Scientist: What makes this surface hard to bind? The target is the DUF4440 domain-containing protein from Algoriphagus.

Colleague: It is mixed. Greasy and aromatic side chains sit among arginines, lysines and acids, so a binder has to bury nonpolar surface while giving the polar groups partners. The binder here is a 71-residue helical miniprotein. Everything we discuss, shapes and outcomes alike, is computed by a structure prediction model, and no experiment has confirmed any of it.

Scientist: Here are the sequences I'm starting from.
Target: MKKCLLIFAIIYCCNAPLFAQSKTELEGKMNELTQALLSENVEKLRALTSPQLSYGHSGGVIESQKAFLKIFEEKINDYETWDISEQEISYASEDLGIVRHLVNGSIWVDGELRKLNLGVMLVWVKEEGEWKLLARQAYRRP
Starting binder, our first template: MKLSDAEIRREAERILNEEDKDPFDDAEDFNLLLYFVRNGEYANAAIILASYGASEETARRFIDRIKELLK

A model of the two together, with the target as the first chain:
Amino acid sequence: MKKCLLIFAIIYCCNAPLFAQSKTELEGKMNELTQALLSENVEKLRALTSPQLSYGHSGGVIESQKAFLKIFEEKINDYETWDISEQEISYASEDLGIVRHLVNGSIWVDGELRKLNLGVMLVWVKEEGEWKLLARQAYRRP
Amino acid sequence: MKLSDAEIRREAERILNEEDKDPFDDAEDFNLLLYFVRNGEYANAAIILASYGASEETARRFIDRIKELLK
């Protein structure tokens, strides 16, 4: 009786995480990226991104990982909010994910709070068992 | 002598308004423009202006004006 209950509970727990895990992995990585952007945490940003990063801004500038990290080292963007909505995650393979979302954010410019309204596409790739941001492109929304 | 961020922003807005182009409504683009101008990365500054509809001639006028103001 007790052994049967334990086996049933183990099987039930194992099945439940399986359905959530595929979506949760990149959702978790997106949360980590958002927090690292808001905190301007260069070490976390380095860990989340590929050495092959291609980071495109809405103004058309494309940064390598080194250039991307330097913007944060120099404290160029002081984000106040970074609110993600309408996030869609699709997997092209076990090791390749595409994320699209909208950003309604705010940033300090000369003591004034200014708004950001972006659409974003991100490509995540698994490198040596870990998800890394490979590409990001933002575009301005009307 | 160092231009202020506000002086650089005003010049970019002035040139875009002269050509009836889209207003700067993304503060990240402004901050990046300021950074690239301060560091002499004028090709990147021109890319940002072009994303708001500036012609190559208008972007060059902006860069030439910034260089003159830095003298």

Scientist: Helix 2 of the binder lies along the site. Is binding lost with E28D and L32Q together?

Colleague: Yes, a large decline is predicted. In the template, binder E28 hydrogen-bonds to the target's H57 and Y79, and binder L32 rests on H57 and I71. The variant's pose is too uncertain to read new contacts. Perhaps the shorter acid reaches less well and the polar glutamine suits a greasy spot poorly, but the pair can't be separated.

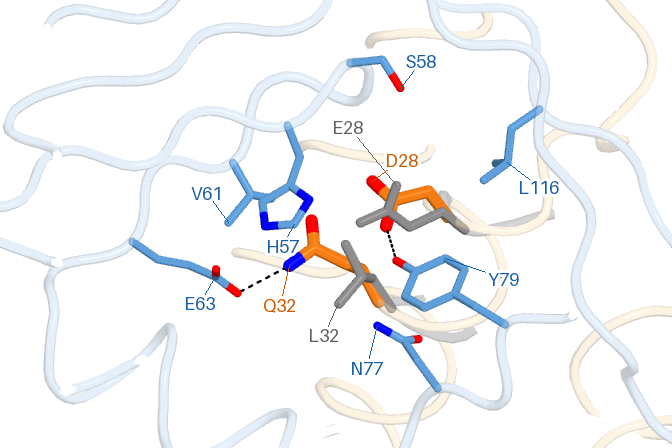
Close-up of E28D and L32Q, old side chains gray and new ones orange, with target residues including H57, Y79 and L116 in blue. Dashes in these pictures mark polar contacts in a single prediction; the description keeps to bonds found in a majority of the models.

Scientist: Tell me whether E28L, Y35F, N44V and Y52K leave the binder better or worse than the template.

Colleague: Much worse, by prediction. E28 loses its polar group, Y35 (against the target's I71, E74 and I76) loses its hydroxyl, N44 beside V61 turns greasy, and Y52, which lies on R140, becomes a lysine. The pose is again unreliable. One plausible contributor is lysine's positive charge near R140, though four substitutions share the blame.

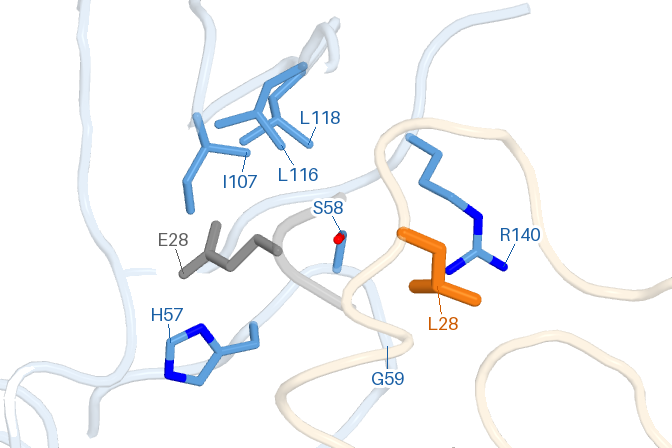
Close-up of E28L, the variant laid onto the earlier design's pose, with target residues including H57, Y79 being absent and L116, L118 and R140 drawn.

Scientist: Weaker or stronger: the binder with A27I and L32M?

Colleague: Weaker, the model predicts. A27 is a small helix 2 residue against the target's R114, and L32 keeps its place by H57 and I71. No dependable pose shows what replaces those contacts. Isoleucine's extra bulk may crowd position 27, but L32M could matter as well.

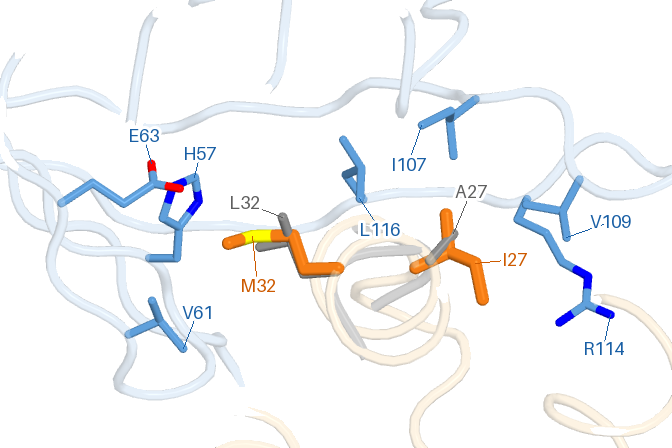
Close-up of A27I and L32M, with target residues including H57, I107, R114 and L116.

Scientist: Does A27N with I48V do anything to binding at all?

Colleague: Yes, it is predicted to weaken it greatly. A27 touches the target's R114, while I48, on helix 3, packs against V61. The new placement can't be trusted. Asparagine, like isoleucine, is larger than alanine, so tight space at 27 remains a fair guess; I48V also trims a greasy contact.

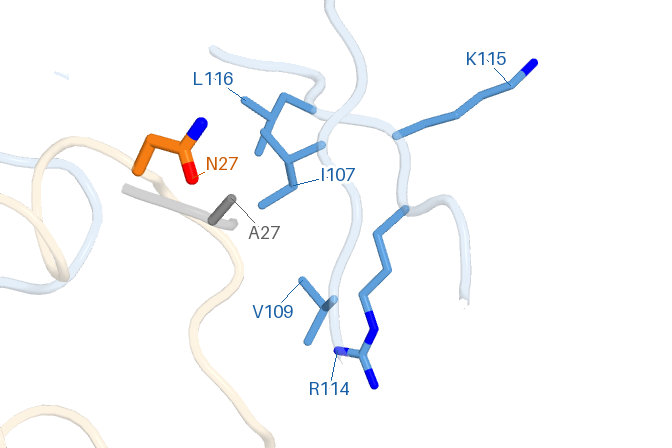
Close-up of A27N, with target residues including I107, R114 and L116.

Scientist: Does the binder bind the target better with A50K and I63V, on helices 3 and 4?

Colleague: No, about the same is expected. Neither position has a steady target contact before or after, which fits the flat result. Binder N31 picks up a hydrogen bond to the backbone of the target's W108, with no visible benefit.

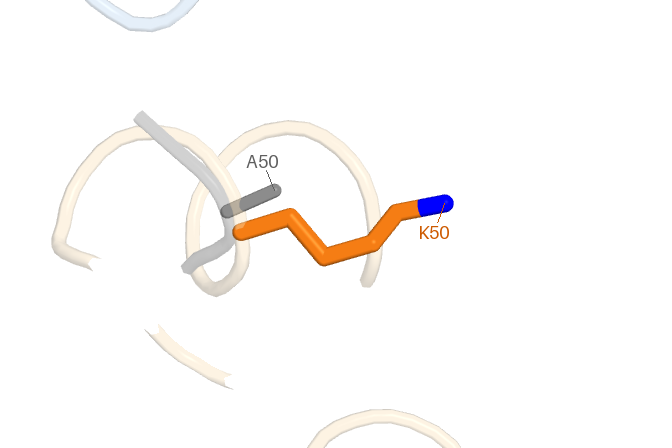
Close-up of A50K, with no target residue close enough to be drawn.

Scientist: Could Y35V and I47L give the binder a tighter hold?

Colleague: No, the predicted hold stays similar. V35 keeps only I76 of the tyrosine's three target neighbors, while L47 still covers G60 and V61. Elsewhere, binder E13 and D25 gain salt bridges with the target's R114 and R140, but E28 loses H57 and N44 loses V61. The gains and losses may roughly cancel.

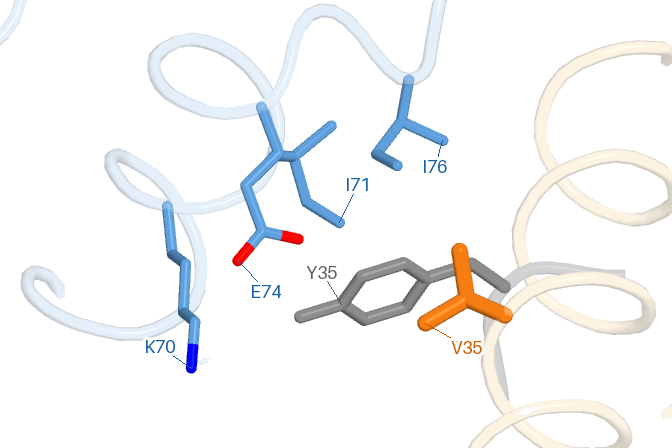
Close-up of Y35V, with the target's K70, I71, E74 and I76.

Scientist: Is binding lost with I47R, which puts a charge on that greasy helix 3 position?

Colleague: No, it's preserved in the prediction. R47 still packs on the target's G60 and V61, as I47 does. Arginine's long carbon chain can probably stand in for isoleucine there.

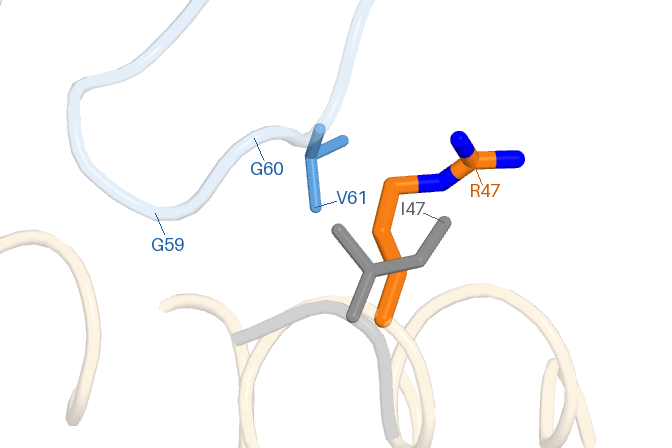
Close-up of I47R, with the target's G59, G60 and V61.

Scientist: Tell me whether R9N and E28R leave the binder better or worse than the template.

Colleague: Worse, according to the model. Binder R9, on helix 1, sits near the target's R114, like charge facing like, so removing it might seem helpful. E28R, however, swaps an acid that bonds to H57 and Y79 for a base. The pose is unclear, and the two effects can't be divided.

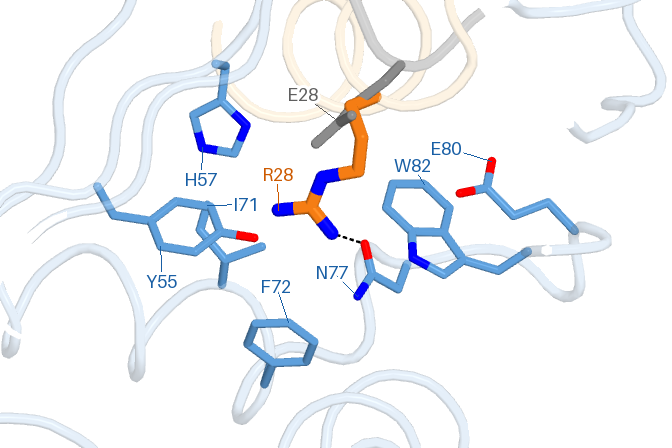
Close-up of E28R, with target residues including H57, I71, N77 and W82.

Scientist: Weaker or stronger: the binder with E28M alone?

Colleague: Weaker, as predicted, and this time a single substitution is responsible. Methionine can't make the hydrogen bonds that E28 makes to the target's H57 and Y79, which likely costs more than its greasy chain returns. Its own contacts aren't resolved with confidence.

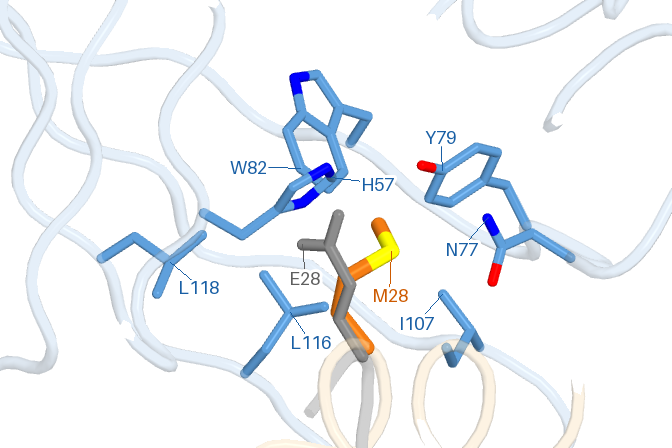
Close-up of E28M, with target residues including H57, Y79, W82 and L116.

Scientist: Does D5N do anything to binding at all?

Colleague: Not really; it's predicted to be neutral. On helix 1, D5 sits near the target's D110, two acids together. N5 removes that clash of charge, packs on D110 and hydrogen-bonds to it. The spot may simply be too marginal to count for much.

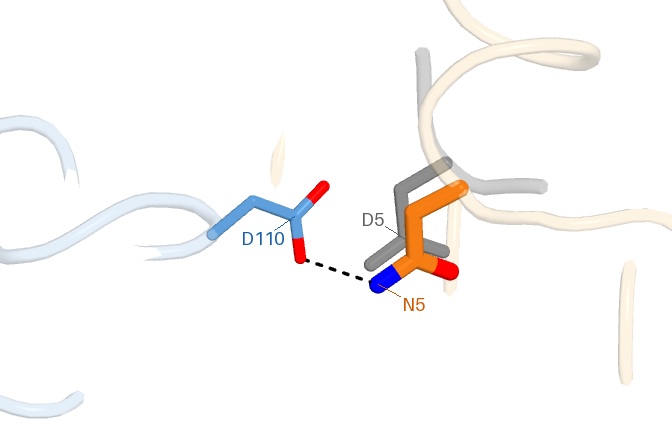
Close-up of D5N, with the target's D110.

Scientist: Does the binder bind the target better with Y35W?

Colleague: No, about the same is predicted. W35 keeps I71, E74 and I76, and adds K70 plus a hydrogen bond to E74. Those extra contacts bring no predicted gain, and the contacts don't say why. Position 35 looks tolerant, since valine also passed there, alongside I47L.

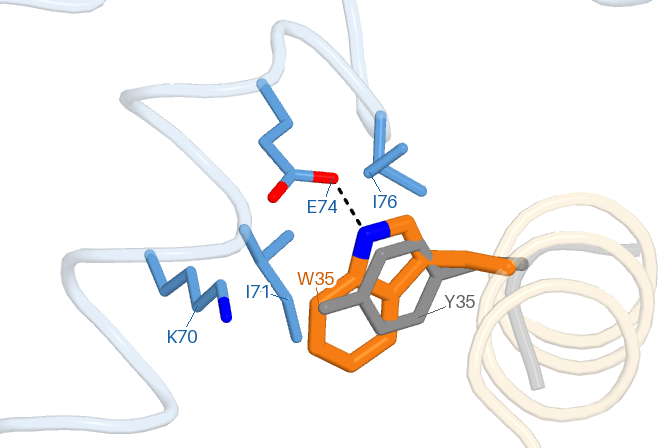
Close-up of Y35W, with the target's K70, I71, E74 and I76.

Scientist: Could D25T, in the loop before helix 2, give the binder a tighter hold?

Colleague: Yes, a tighter hold is predicted, so T25 joins the template. The contacts don't explain it: D25 only grazes the target's K115 and R140, and T25 only grazes R140. N31 gains its bond to W108's backbone, but that also appeared in neutral variants.

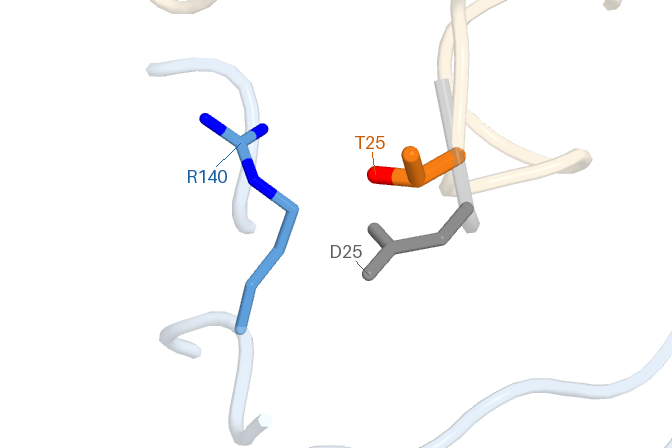
Close-up of D25T, with the target's R140.

Scientist: On the T25 template, is binding lost with E28Q and L49I?

Colleague: Yes, binding is predicted to decline. That's awkward to explain, because Q28 keeps the hydrogen bonds to the target's H57 and Y79 and also packs on Y79 and L116. L49 has no steady target contact, and neither does I49. The cause may lie inside the binder, but the contacts can't show it.

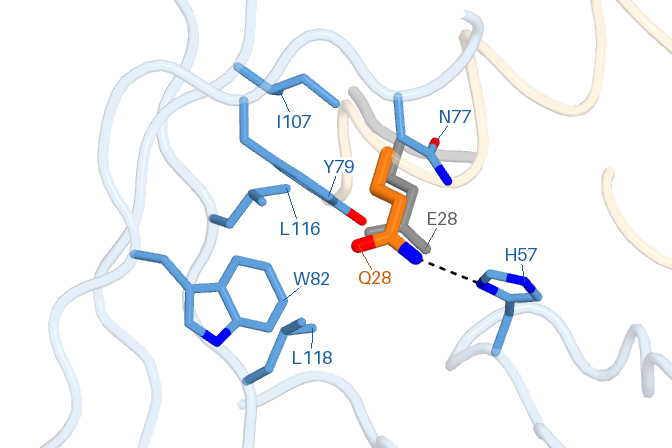
Close-up of E28Q, with target residues including H57, Y79, W82 and L116.

Scientist: Tell me whether E18K, E28Q, Y35K and A46R together leave the binder better or worse than the template.

Colleague: Much better, in the prediction, and all four are carried forward. Q28 now packs on the target's N77, Y79, W82 and L116 and hydrogen-bonds to Y79. K35 trades the tyrosine's packing for a salt bridge with E63. K18 and R46 touch nothing steadily. An uncharged polar chain may suit this partly aromatic pocket, but no single substitution earns the credit.

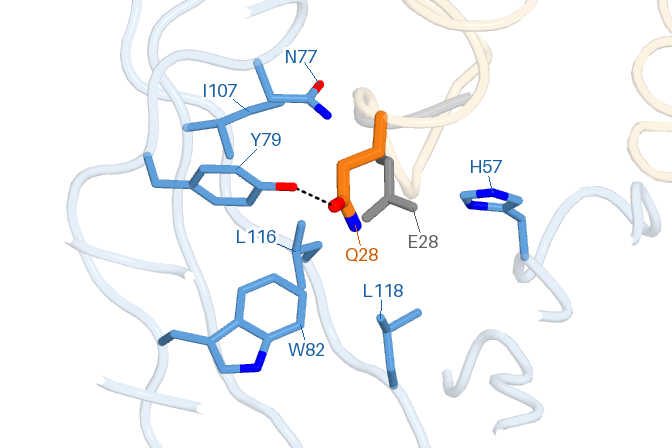
Close-up of E28Q, with target residues including N77, Y79, W82 and L116.

Scientist: Weaker or stronger: this new template with D5N?

Colleague: Neither, by prediction. D5 has no steady contact here, and N5 only brushes the target's D110. K35 loses its salt bridge with E63, yet the result holds, so that bridge is probably not decisive.

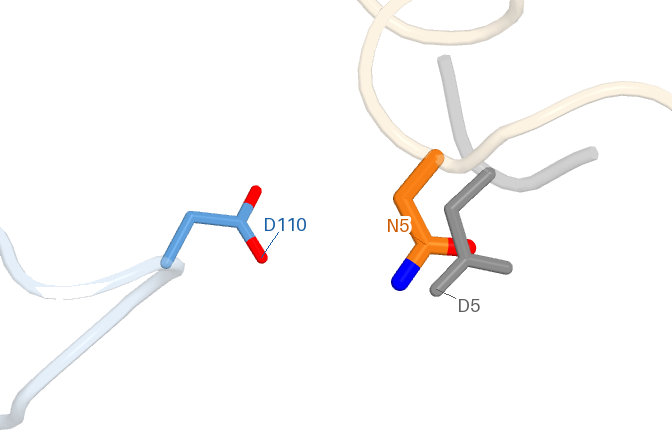
Close-up of D5N, with the target's D110.

Scientist: Do S4T, T25S, Q28E and N31P do anything to binding at all?

Colleague: Yes, they're predicted to weaken it greatly. E28 gives up Q28's packing for a hydrogen bond to the target's H57 and a salt bridge with R136. N31 had hydrogen bonds to N77 and to I76's backbone; P31 only packs, on I76 and V109. Proline has no polar side chain to replace those bonds, a likely part of the loss, though the four changes are tangled.

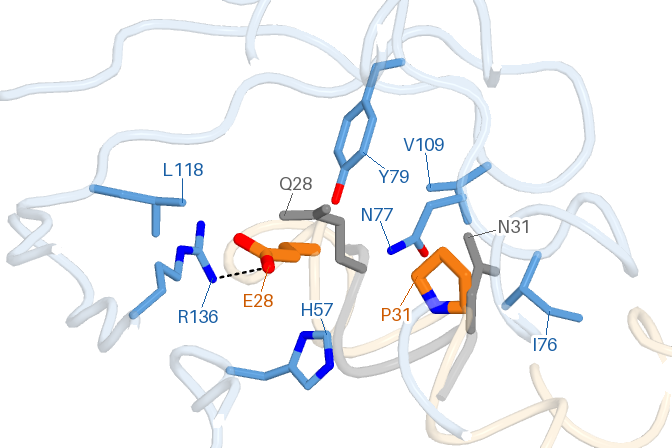
Close-up of Q28E and N31P, with target residues including H57, I76, N77 and R136.

Scientist: Does the binder bind the target better with F30L and A50K?

Colleague: Yes, better is predicted, and both enter the template. F30 has no steady contact, and L30 merely grazes the target's R114; K50 touches nothing. S51 gains a hydrogen bond to R140 while K35 loses E63. A50K was neutral earlier beside I63V, but that doesn't prove F30L is responsible.

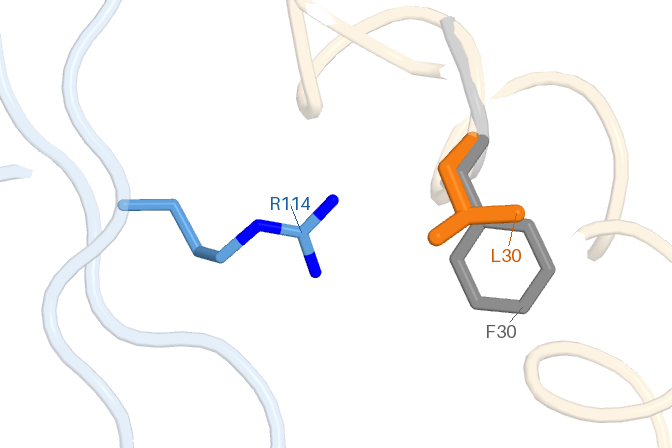
Close-up of F30L, with the target's R114.

Scientist: Could L32W and I47T give the binder a tighter hold?

Colleague: No, a much looser hold is predicted. W32 keeps the target's H57, I71 and I76 and adds a hydrogen bond to H57, and T47 still meets G60 and V61. But D29 loses its bond to G59's backbone. Tryptophan's bulk may disturb the fit nearby, although I47T could contribute.

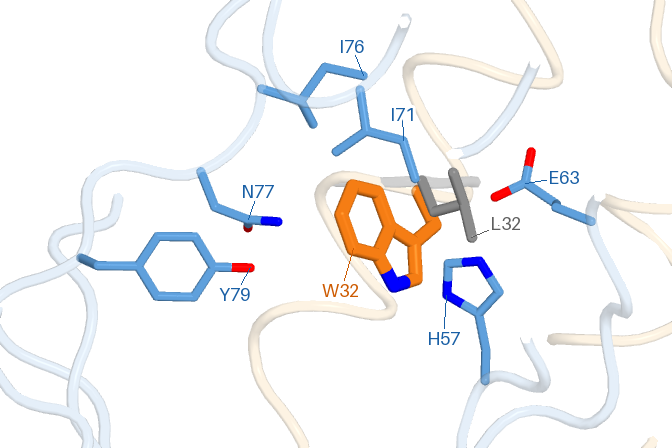
Close-up of L32W, with target residues including H57, I71, I76 and Y79.

Scientist: So which design stands as the overall best?

Colleague: The template with E18K, D25T, E28Q, F30L, Y35K, A46R and A50K, predicted to bind far better than the start.
Final binder: MKLSDAEIRREAERILNKEDKDPFTDAQDLNLLLKFVRNGEYANARIILKSYGASEETARRFIDRIKELLK

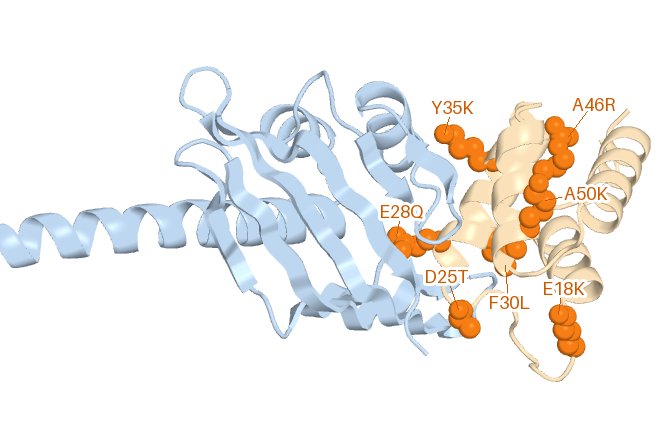
The whole final complex, target pale blue and binder pale orange, with the side chains that differ from the start as orange spheres.

Scientist: What does this target want from a binder, then?

Colleague: The predictions favor a helix 2 that mixes polar reach with greasy contact. At 28, they favor a polar chain that can bond to the target's Y79 and pack by W82 and L116. Methionine alone fails there, and glutamine succeeds only in one combination. At 32, leucine against H57, I71 and I76 outlasts glutamine, methionine and tryptophan, each tested with a partner. Small alanine at 27 outlasts isoleucine and asparagine, with the same caveat. Asparagine at 31 is worth keeping for its bonds to N77 and I76's backbone.

Scientist: And the rest of the interface?

Colleague: On helix 3, I47 and I48 cover V61, with F36 joining from helix 2; position 47 accepts leucine or arginine. D26 and D29 bond to S58, and S51 bonds to R140, but none of those three was varied, so their importance is inferred. Y52 lies on R140, where a lysine looks risky. Positions 5 and 35 are forgiving. What to avoid is crowding 27, stripping the polar group from 28, or counting contacts as proof: several variants gained bonds without any predicted benefit.